User: The target is the ribosomal processing cysteine protease Prp from Bacillota.

Target sequence: MIRAAFAEQNGNLIGFSIQGHALFDEYGRDIVCAAVTSAVQLTANGITEVVGERAQVDVKENEISFRLSKDCRSKEAFQFLKALYLHLDLLRQDYSGTIDITISEV

Starting minibinder sequence: GPPSRSIEEIVRRLRRALEEQRLSPGDRAAAASFYFFLDAYERGRLKLLPPLFGDTPEDVAYAAEVFLERIRRAQ

Modelled complex:
Amino acid sequence: MIRAAFAEQNGNLIGFSIQGHALFDEYGRDIVCAAVTSAVQLTANGITEVVGERAQVDVKENEISFRLSKDCRSKEAFQFLKALYLHLDLLRQDYSGTIDITISEV
Amino acid sequence: GPPSRSIEEIVRRLRRALEEQRLSPGDRAAAASFYFFLDAYERGRLKLLPPLFGDTPEDVAYAAEVFLERIRRAQ
Repeated sequence: MIRAAFAEQNGNLIGFSIQGHALFDEYGRDIVCAAVTSAVQLTANGITEVVGERAQVDVKENEISFRLSKDCRSKEAFQFLKALYLHLDLLRQDYSGTIDITISEV
Repeated sequence: GPPSRSIEEIVRRLRRALEEQRLSPGDRAAAASFYFFLDAYERGRLKLLPPLFGDTPEDVAYAAEVFLERIRRAQ
């Protein structure tokens, strides 16, 4: 089970914490884990390298946390995070039981 | 395990699937994610974060290869 927790403030997603892992598939590698890894890399690179916003990134063995600077007002950065949320929800719908997604006001 | 095909070949197959197949929204999301990551990695244009879930680019390539076979069998 992958658990994706998004942080929301004033109607904008401003960060996430993603942790855990999905079950192995027929080749002993989890398609869903790899897809989430790829989507997170895209989102992080898009925000920090394309938009140019600063973010706090913490990576542990089974968890990544990403949070925009509290003074960030970049609509582009917010849209990247919204796109990640929608992307993970599409994966969840087709790969049922592999991803749990929550949004919490902070 | 390691992928049986080169990452370059896997990228070409992902691009073809995105262009030519009718994928479910989730399968299209997965294919697009694999394509972006592996293509950027192959071209040396990706600033990698430390491995999330321990996934190396080769692990992602293997998962993409498994994914491609799965969507091929579903046709």

Advisor: Every effect described here rests on a predicted complex, so structures and outcomes alike are computed, not measured.

User: The first round changes the binder from A to N at position 63 and from F to L at position 67. Does this sacrifice binding strength?

Advisor: No, predicted strength improves. Both positions lie in the binder's third helix. A63 only grazes target D30, I31 and A34, whereas the larger N63 rests against all three. F67 leans on target I31, while L67 just brushes I31 and Y95. Elsewhere, binder S33 loses its hydrogen bond to target H87 and gains contact with A39. This round cannot separate the two changes, and both enter the parent sequence, the best design so far.

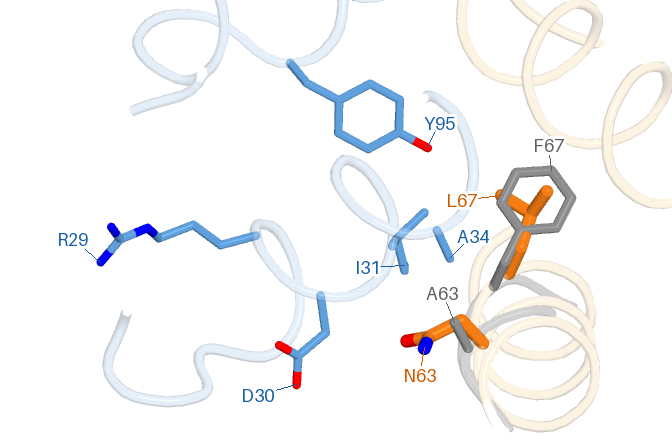
A to N at position 63 and F to L at position 67 near target D30, I31, A34 and Y95, with old side chains gray, new ones orange and target residues blue. In every panel, a dashed line is a polar contact in that particular model; the discussion ignores those that don't recur across predictions.

User: Would K to I at position 47, with L to M at position 52, make a stronger or a weaker candidate?

Advisor: Much weaker, the prediction suggests. In the parent's loop, K47 forms a salt bridge with target E49 and a backbone hydrogen bond with N45, while binder L52 nestles against target T37, V40 and I64. The variant cannot be placed reliably on the target. Losing the charge pair or the branched leucine could be responsible, but neither is tested alone here.

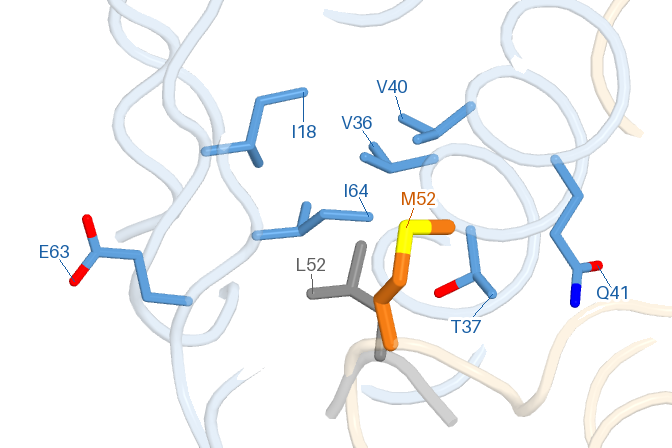
L to M at position 52, with target T37, V40, Q41 and I64.

User: Describe how the variant with F to M at position 34 binds compared with the parent sequence.

Advisor: It is predicted to bind more tightly. From the binder's second helix, M34 covers the same target residues as F34: I31, A34 and A35. A flexible nonpolar chain may fit this patch better than a rigid ring. Binder S33 also regains its hydrogen bond to target H87, and binder V60 meets target A34. M34 is carried forward.

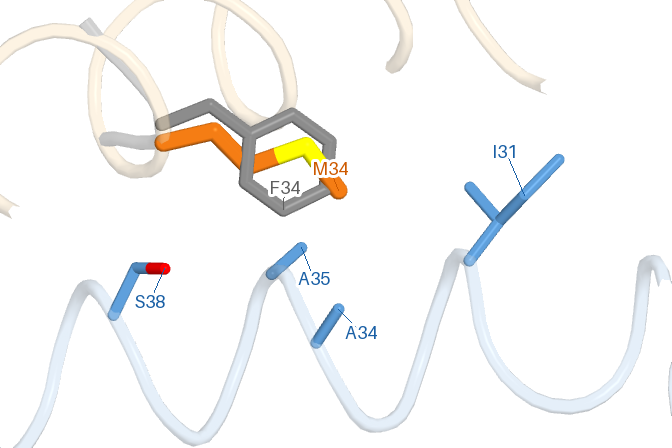
F to M at position 34, with target I31, A34, A35 and S38.

User: Is the variant with F to Y at position 53 a stronger binder?

Advisor: No, it is predicted to be far weaker. F53, in the binder's loop, sits against target I2, G20, C33 and V36, a largely nonpolar group. Tyrosine adds only a hydroxyl, which may find neither room nor a partner there. That is an inference, since the variant has no dependable bound structure.

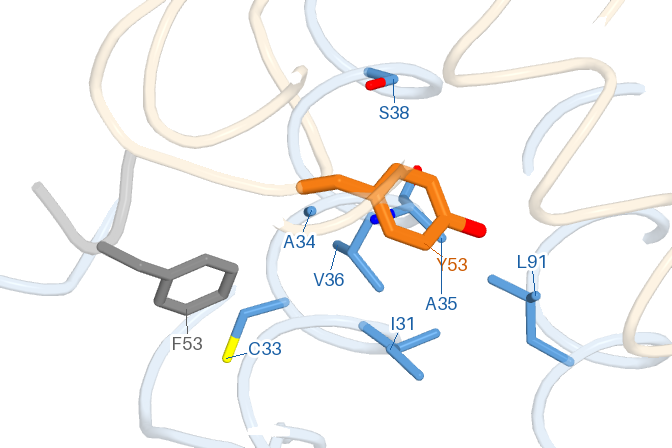
F to Y at position 53, overlaid on the parent's pose, with target C33, A34 and V36.

User: Does M to V at position 34 sacrifice binding strength?

Advisor: Yes, predicted strength is lost. Binder M34 spans target I31, A34 and A35, but V34 reaches only A35. Valine is probably too short to cover the patch as methionine and phenylalanine do. A new hydrogen bond from binder R70 to target Y95 does not make up the difference, and M34 stays.

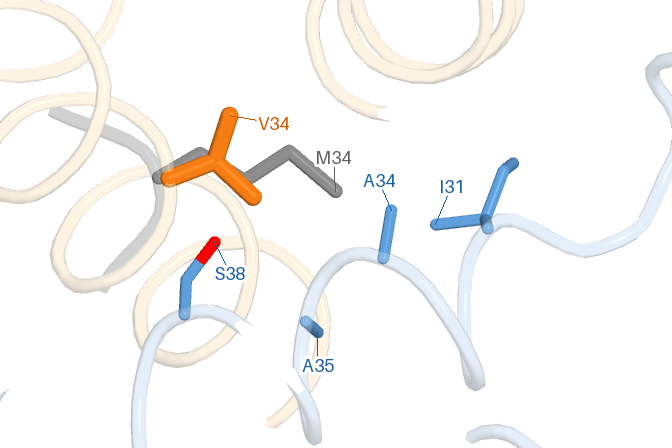
M to V at position 34, with target I31, A34, A35 and S38.

User: Would D to K at position 55 give a stronger or a weaker candidate?

Advisor: A far weaker one, going by the prediction. D55, in the binder's loop, touches target T37 and hydrogen bonds to it. With lysine, no trustworthy binding arrangement emerges. Its long, positively charged side chain may be poorly tolerated so close to target C33, A34 and T37, none of which offers an opposite charge.

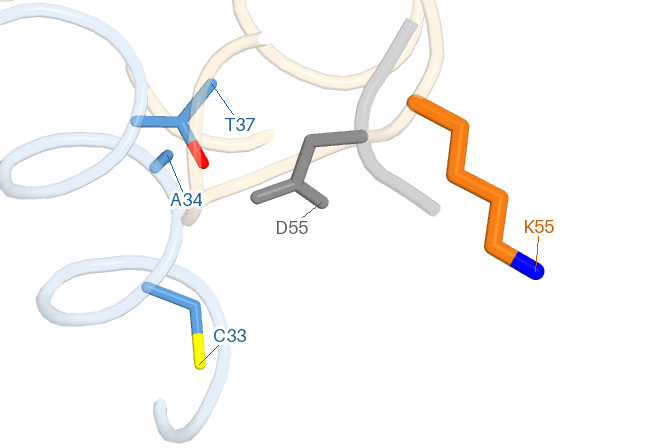
D to K at position 55, overlaid on the parent's pose, with target C33, A34 and T37.

User: How does the variant with F to Y at position 37 bind compared with the parent sequence?

Advisor: It is expected to bind much more weakly. F37, on the binder's second helix, lies against target S38 and Q41. Those polar neighbors might seem to invite a hydroxyl, yet the variant's placement becomes uncertain. The ring may fit too closely to accept an extra atom.

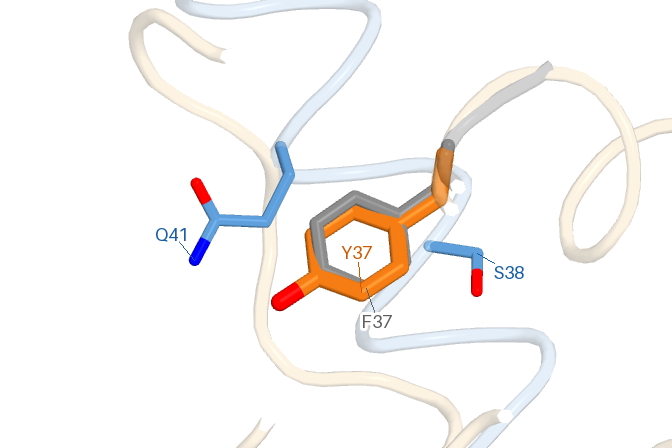
F to Y at position 37, overlaid on the parent's pose, with target S38 and Q41.

User: Does D to F at position 27 make a stronger binder?

Advisor: No, computed binding is far weaker. D27, near the start of the binder's second helix, hydrogen bonds to target Y95. F27 instead rests against Y95 and makes a backbone hydrogen bond to target D94. Binder L49 and R70 also gain contacts, with target I64 and I31 respectively. The aspartate's polar interaction appears to be worth more than all this added contact.

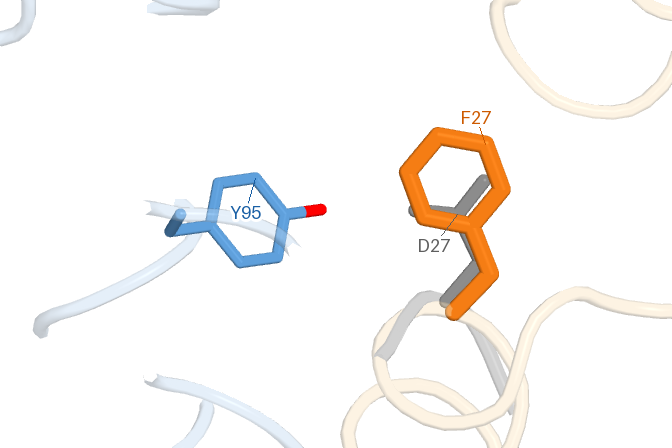
D to F at position 27, with target Y95.

User: Does going back from N to A at position 63 sacrifice binding strength?

Advisor: No, predicted strength is about preserved. Binder N63 presses on target D30 and A34, while A63 only skims them and I31, and binder R70 gains a hydrogen bond to target Y95. The asparagine's contacts seem to add little. This points to L67 as the source of the first round's gain, although position 34 has changed since. The parent sequence keeps N63.

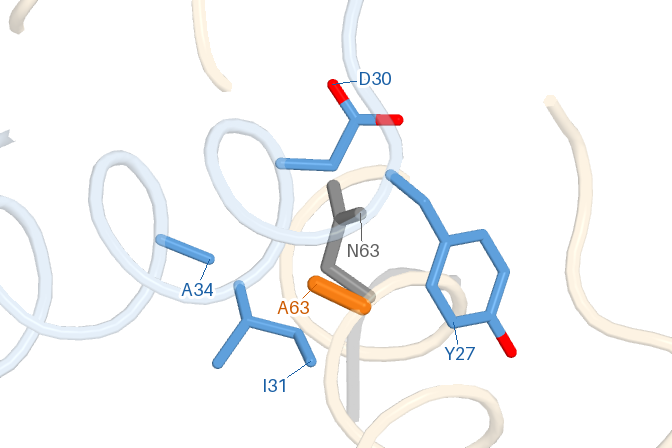
N to A at position 63, with target Y27, D30, I31 and A34.

User: Would the variant with L to T at position 46 be a stronger or a weaker candidate?

Advisor: Far weaker, as modelled. L46, in the binder's loop, lies against target N45, and with threonine the prediction settles on no clear complex. The smaller, more polar residue may cover N45 poorly or support the loop less well. The lost contact alone hardly explains so large a drop.

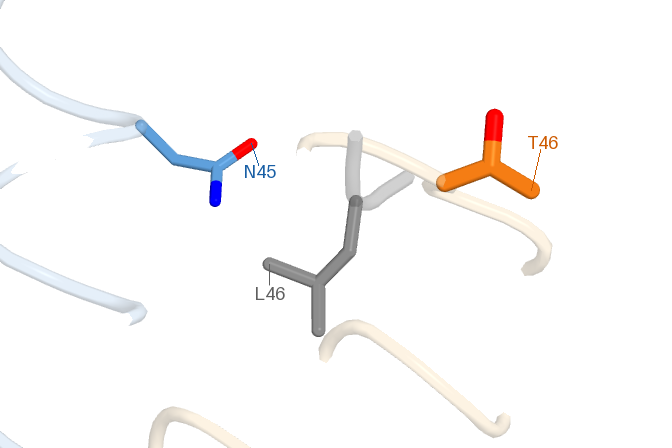
L to T at position 46, overlaid on the parent's pose, with target N45.

User: Describe binding after D to G at position 27, relative to the parent sequence.

Advisor: It is predicted to be much weaker, with no reliable fit to the target. Glycine has no side chain to replace the hydrogen bond from binder D27 to target Y95, and it may also loosen the helix. Since both a large and a tiny replacement fare badly, the aspartate's chemistry probably matters more than its size.

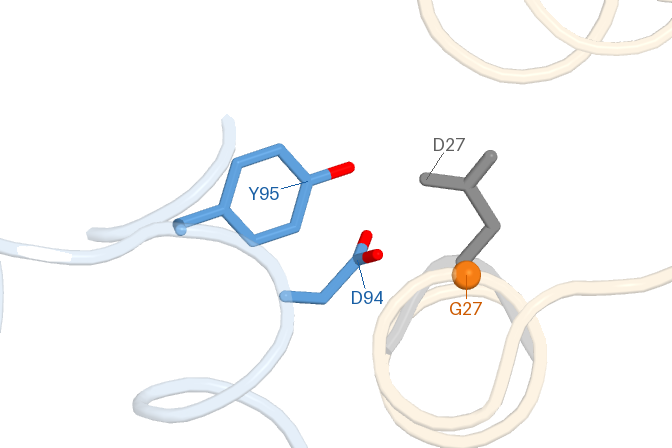
D to G at position 27, with target D94 and Y95.

User: Is the variant with S to L at position 33 and D to T at position 55 a stronger binder?

Advisor: No, it is computed to be far weaker. Binder S33, in the second helix, tucks against target S38 and A39 and hydrogen bonds to H87 and the backbone of A35. Binder D55 hydrogen bonds to target T37. The variant's contacts are too uncertain to read. Leucine cannot make serine's side-chain bonds and may crowd that spot, but this round cannot assign the loss to either change.

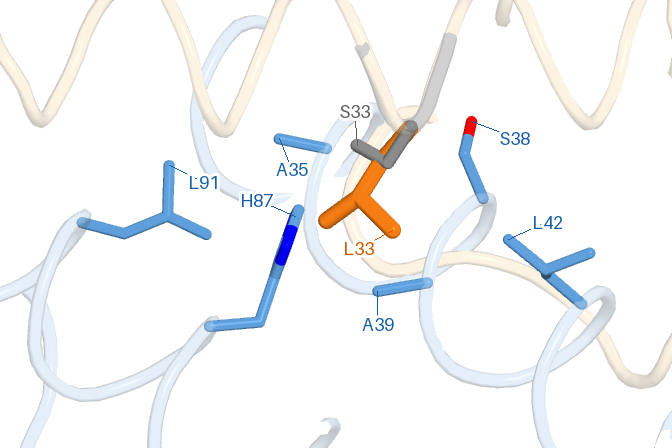
S to L at position 33, overlaid on the parent's pose, with target A35, S38, A39 and H87.

User: Does L to S at position 46 cost binding strength?

Advisor: Yes, predicted strength falls sharply. Binder L46 rests on target N45, whereas serine, like threonine, leaves the binder without a convincing position. Together the two rounds suggest that this site needs more nonpolar bulk than a small hydroxyl-bearing residue supplies.

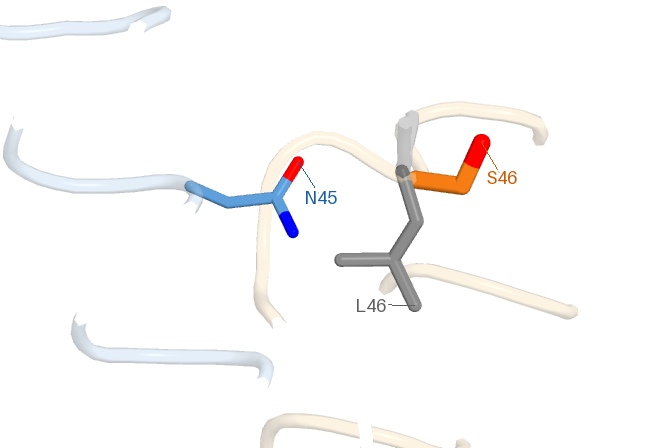
L to S at position 46, overlaid on the parent's pose, with target N45.

User: Would L to D at position 67 make a stronger or a weaker candidate?

Advisor: Much weaker, according to the prediction. In the current parent sequence, L67 sits against target I31, and the aspartate variant yields no credible docked structure. Burying a negative charge beside that nonpolar side chain is likely to be costly, and aspartate may also destabilize the binder's third helix.

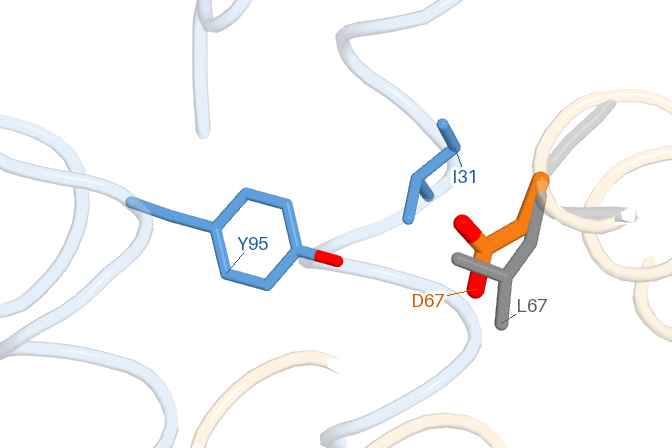
L to D at position 67, overlaid on the parent's pose, with target I31 and Y95.

User: How does the variant with D to L at position 55 bind compared with the parent sequence?

Advisor: It is predicted to bind far more tightly. The binder gives up the hydrogen bond from D55 to target T37, and L55 settles onto target C33 and A34. Binder F37 also gains contact with target L42. This patch seems to prefer nonpolar cover to a charge of either sign, which fits the lysine result too. L55 joins the parent sequence.

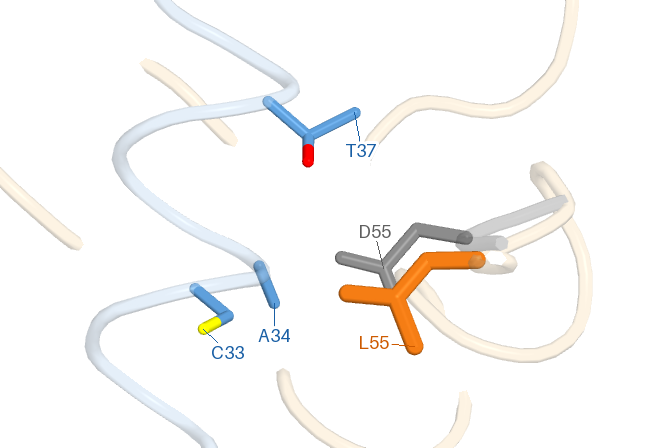
D to L at position 55, with target C33, A34 and T37.

User: Is the variant with L to R at position 52 a stronger binder?

Advisor: No, its predicted binding is weaker. Binder L52 fills a space among target T37, V40 and I64, while R52 makes only glancing contact with target K60 and E61. Binder F53 shifts from target G20 and V36 toward V40 and I64, and binder F37 loses target L42. The charged side chain apparently avoids the nonpolar site, and the neighboring ring moves into the vacancy. L52 stays.

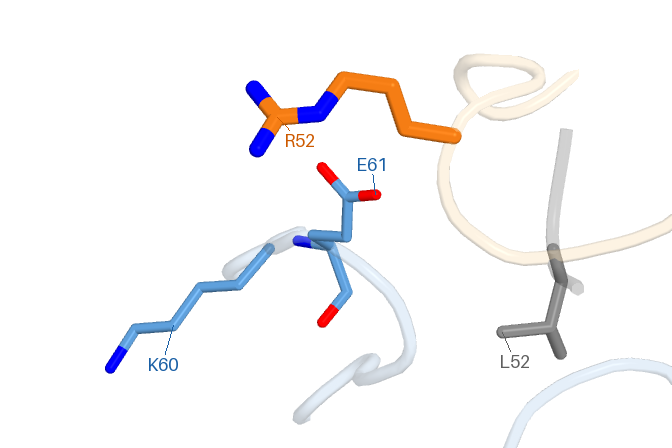
L to R at position 52, with the parent binder overlaid on the new pose beside target K60 and E61.

User: Which design ranks best overall, and what does this target want from a binder?

Advisor: The best combines F to M at position 34, D to L at position 55, A to N at position 63 and F to L at position 67. It is predicted to bind far better than the start, and its interface is modelled with confidence.

Its sequence: GPPSRSIEEIVRRLRRALEEQRLSPGDRAAAASMYFFLDAYERGRLKLLPPLFGLTPEDVAYNAEVLLERIRRAQ

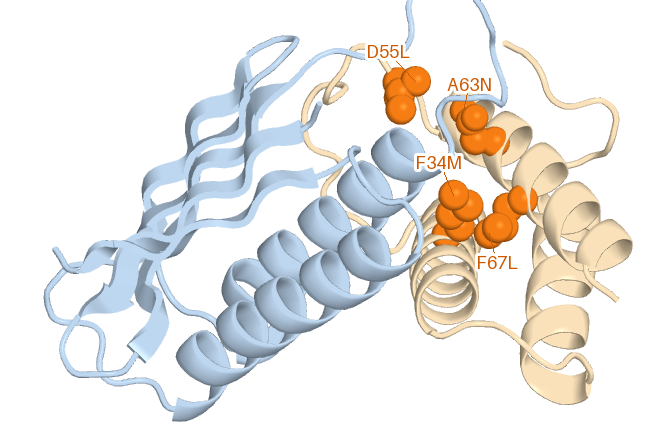
The whole final complex, with the target pale blue, the binder pale orange and the side chains that differ from the start as orange spheres.

The predictions favor nonpolar cover over the target's stretch from I31 to V40. On the binder, that means a long, flexible methionine at 34, phenylalanine at 53 and leucines at 52, 55 and 67, with L55 giving the largest gain from a single change. They also favor binder F37 against target S38, Q41 and L42, and binder L46 against target N45. Binder position 63 accepts asparagine or alanine.

Polar contacts have their place too. The predictions favor aspartate at binder position 27, bonded to target Y95. Binder S33, bonded to target H87, and binder K47, beside target N45 and E49, look worth keeping, though each is changed only as part of a pair.

In the binder, the predictions disfavor tyrosine at 37 or 53, small polar residues at 46, a short side chain at 34, loss of the aspartate at 27, and charges at 52, 55 or 67.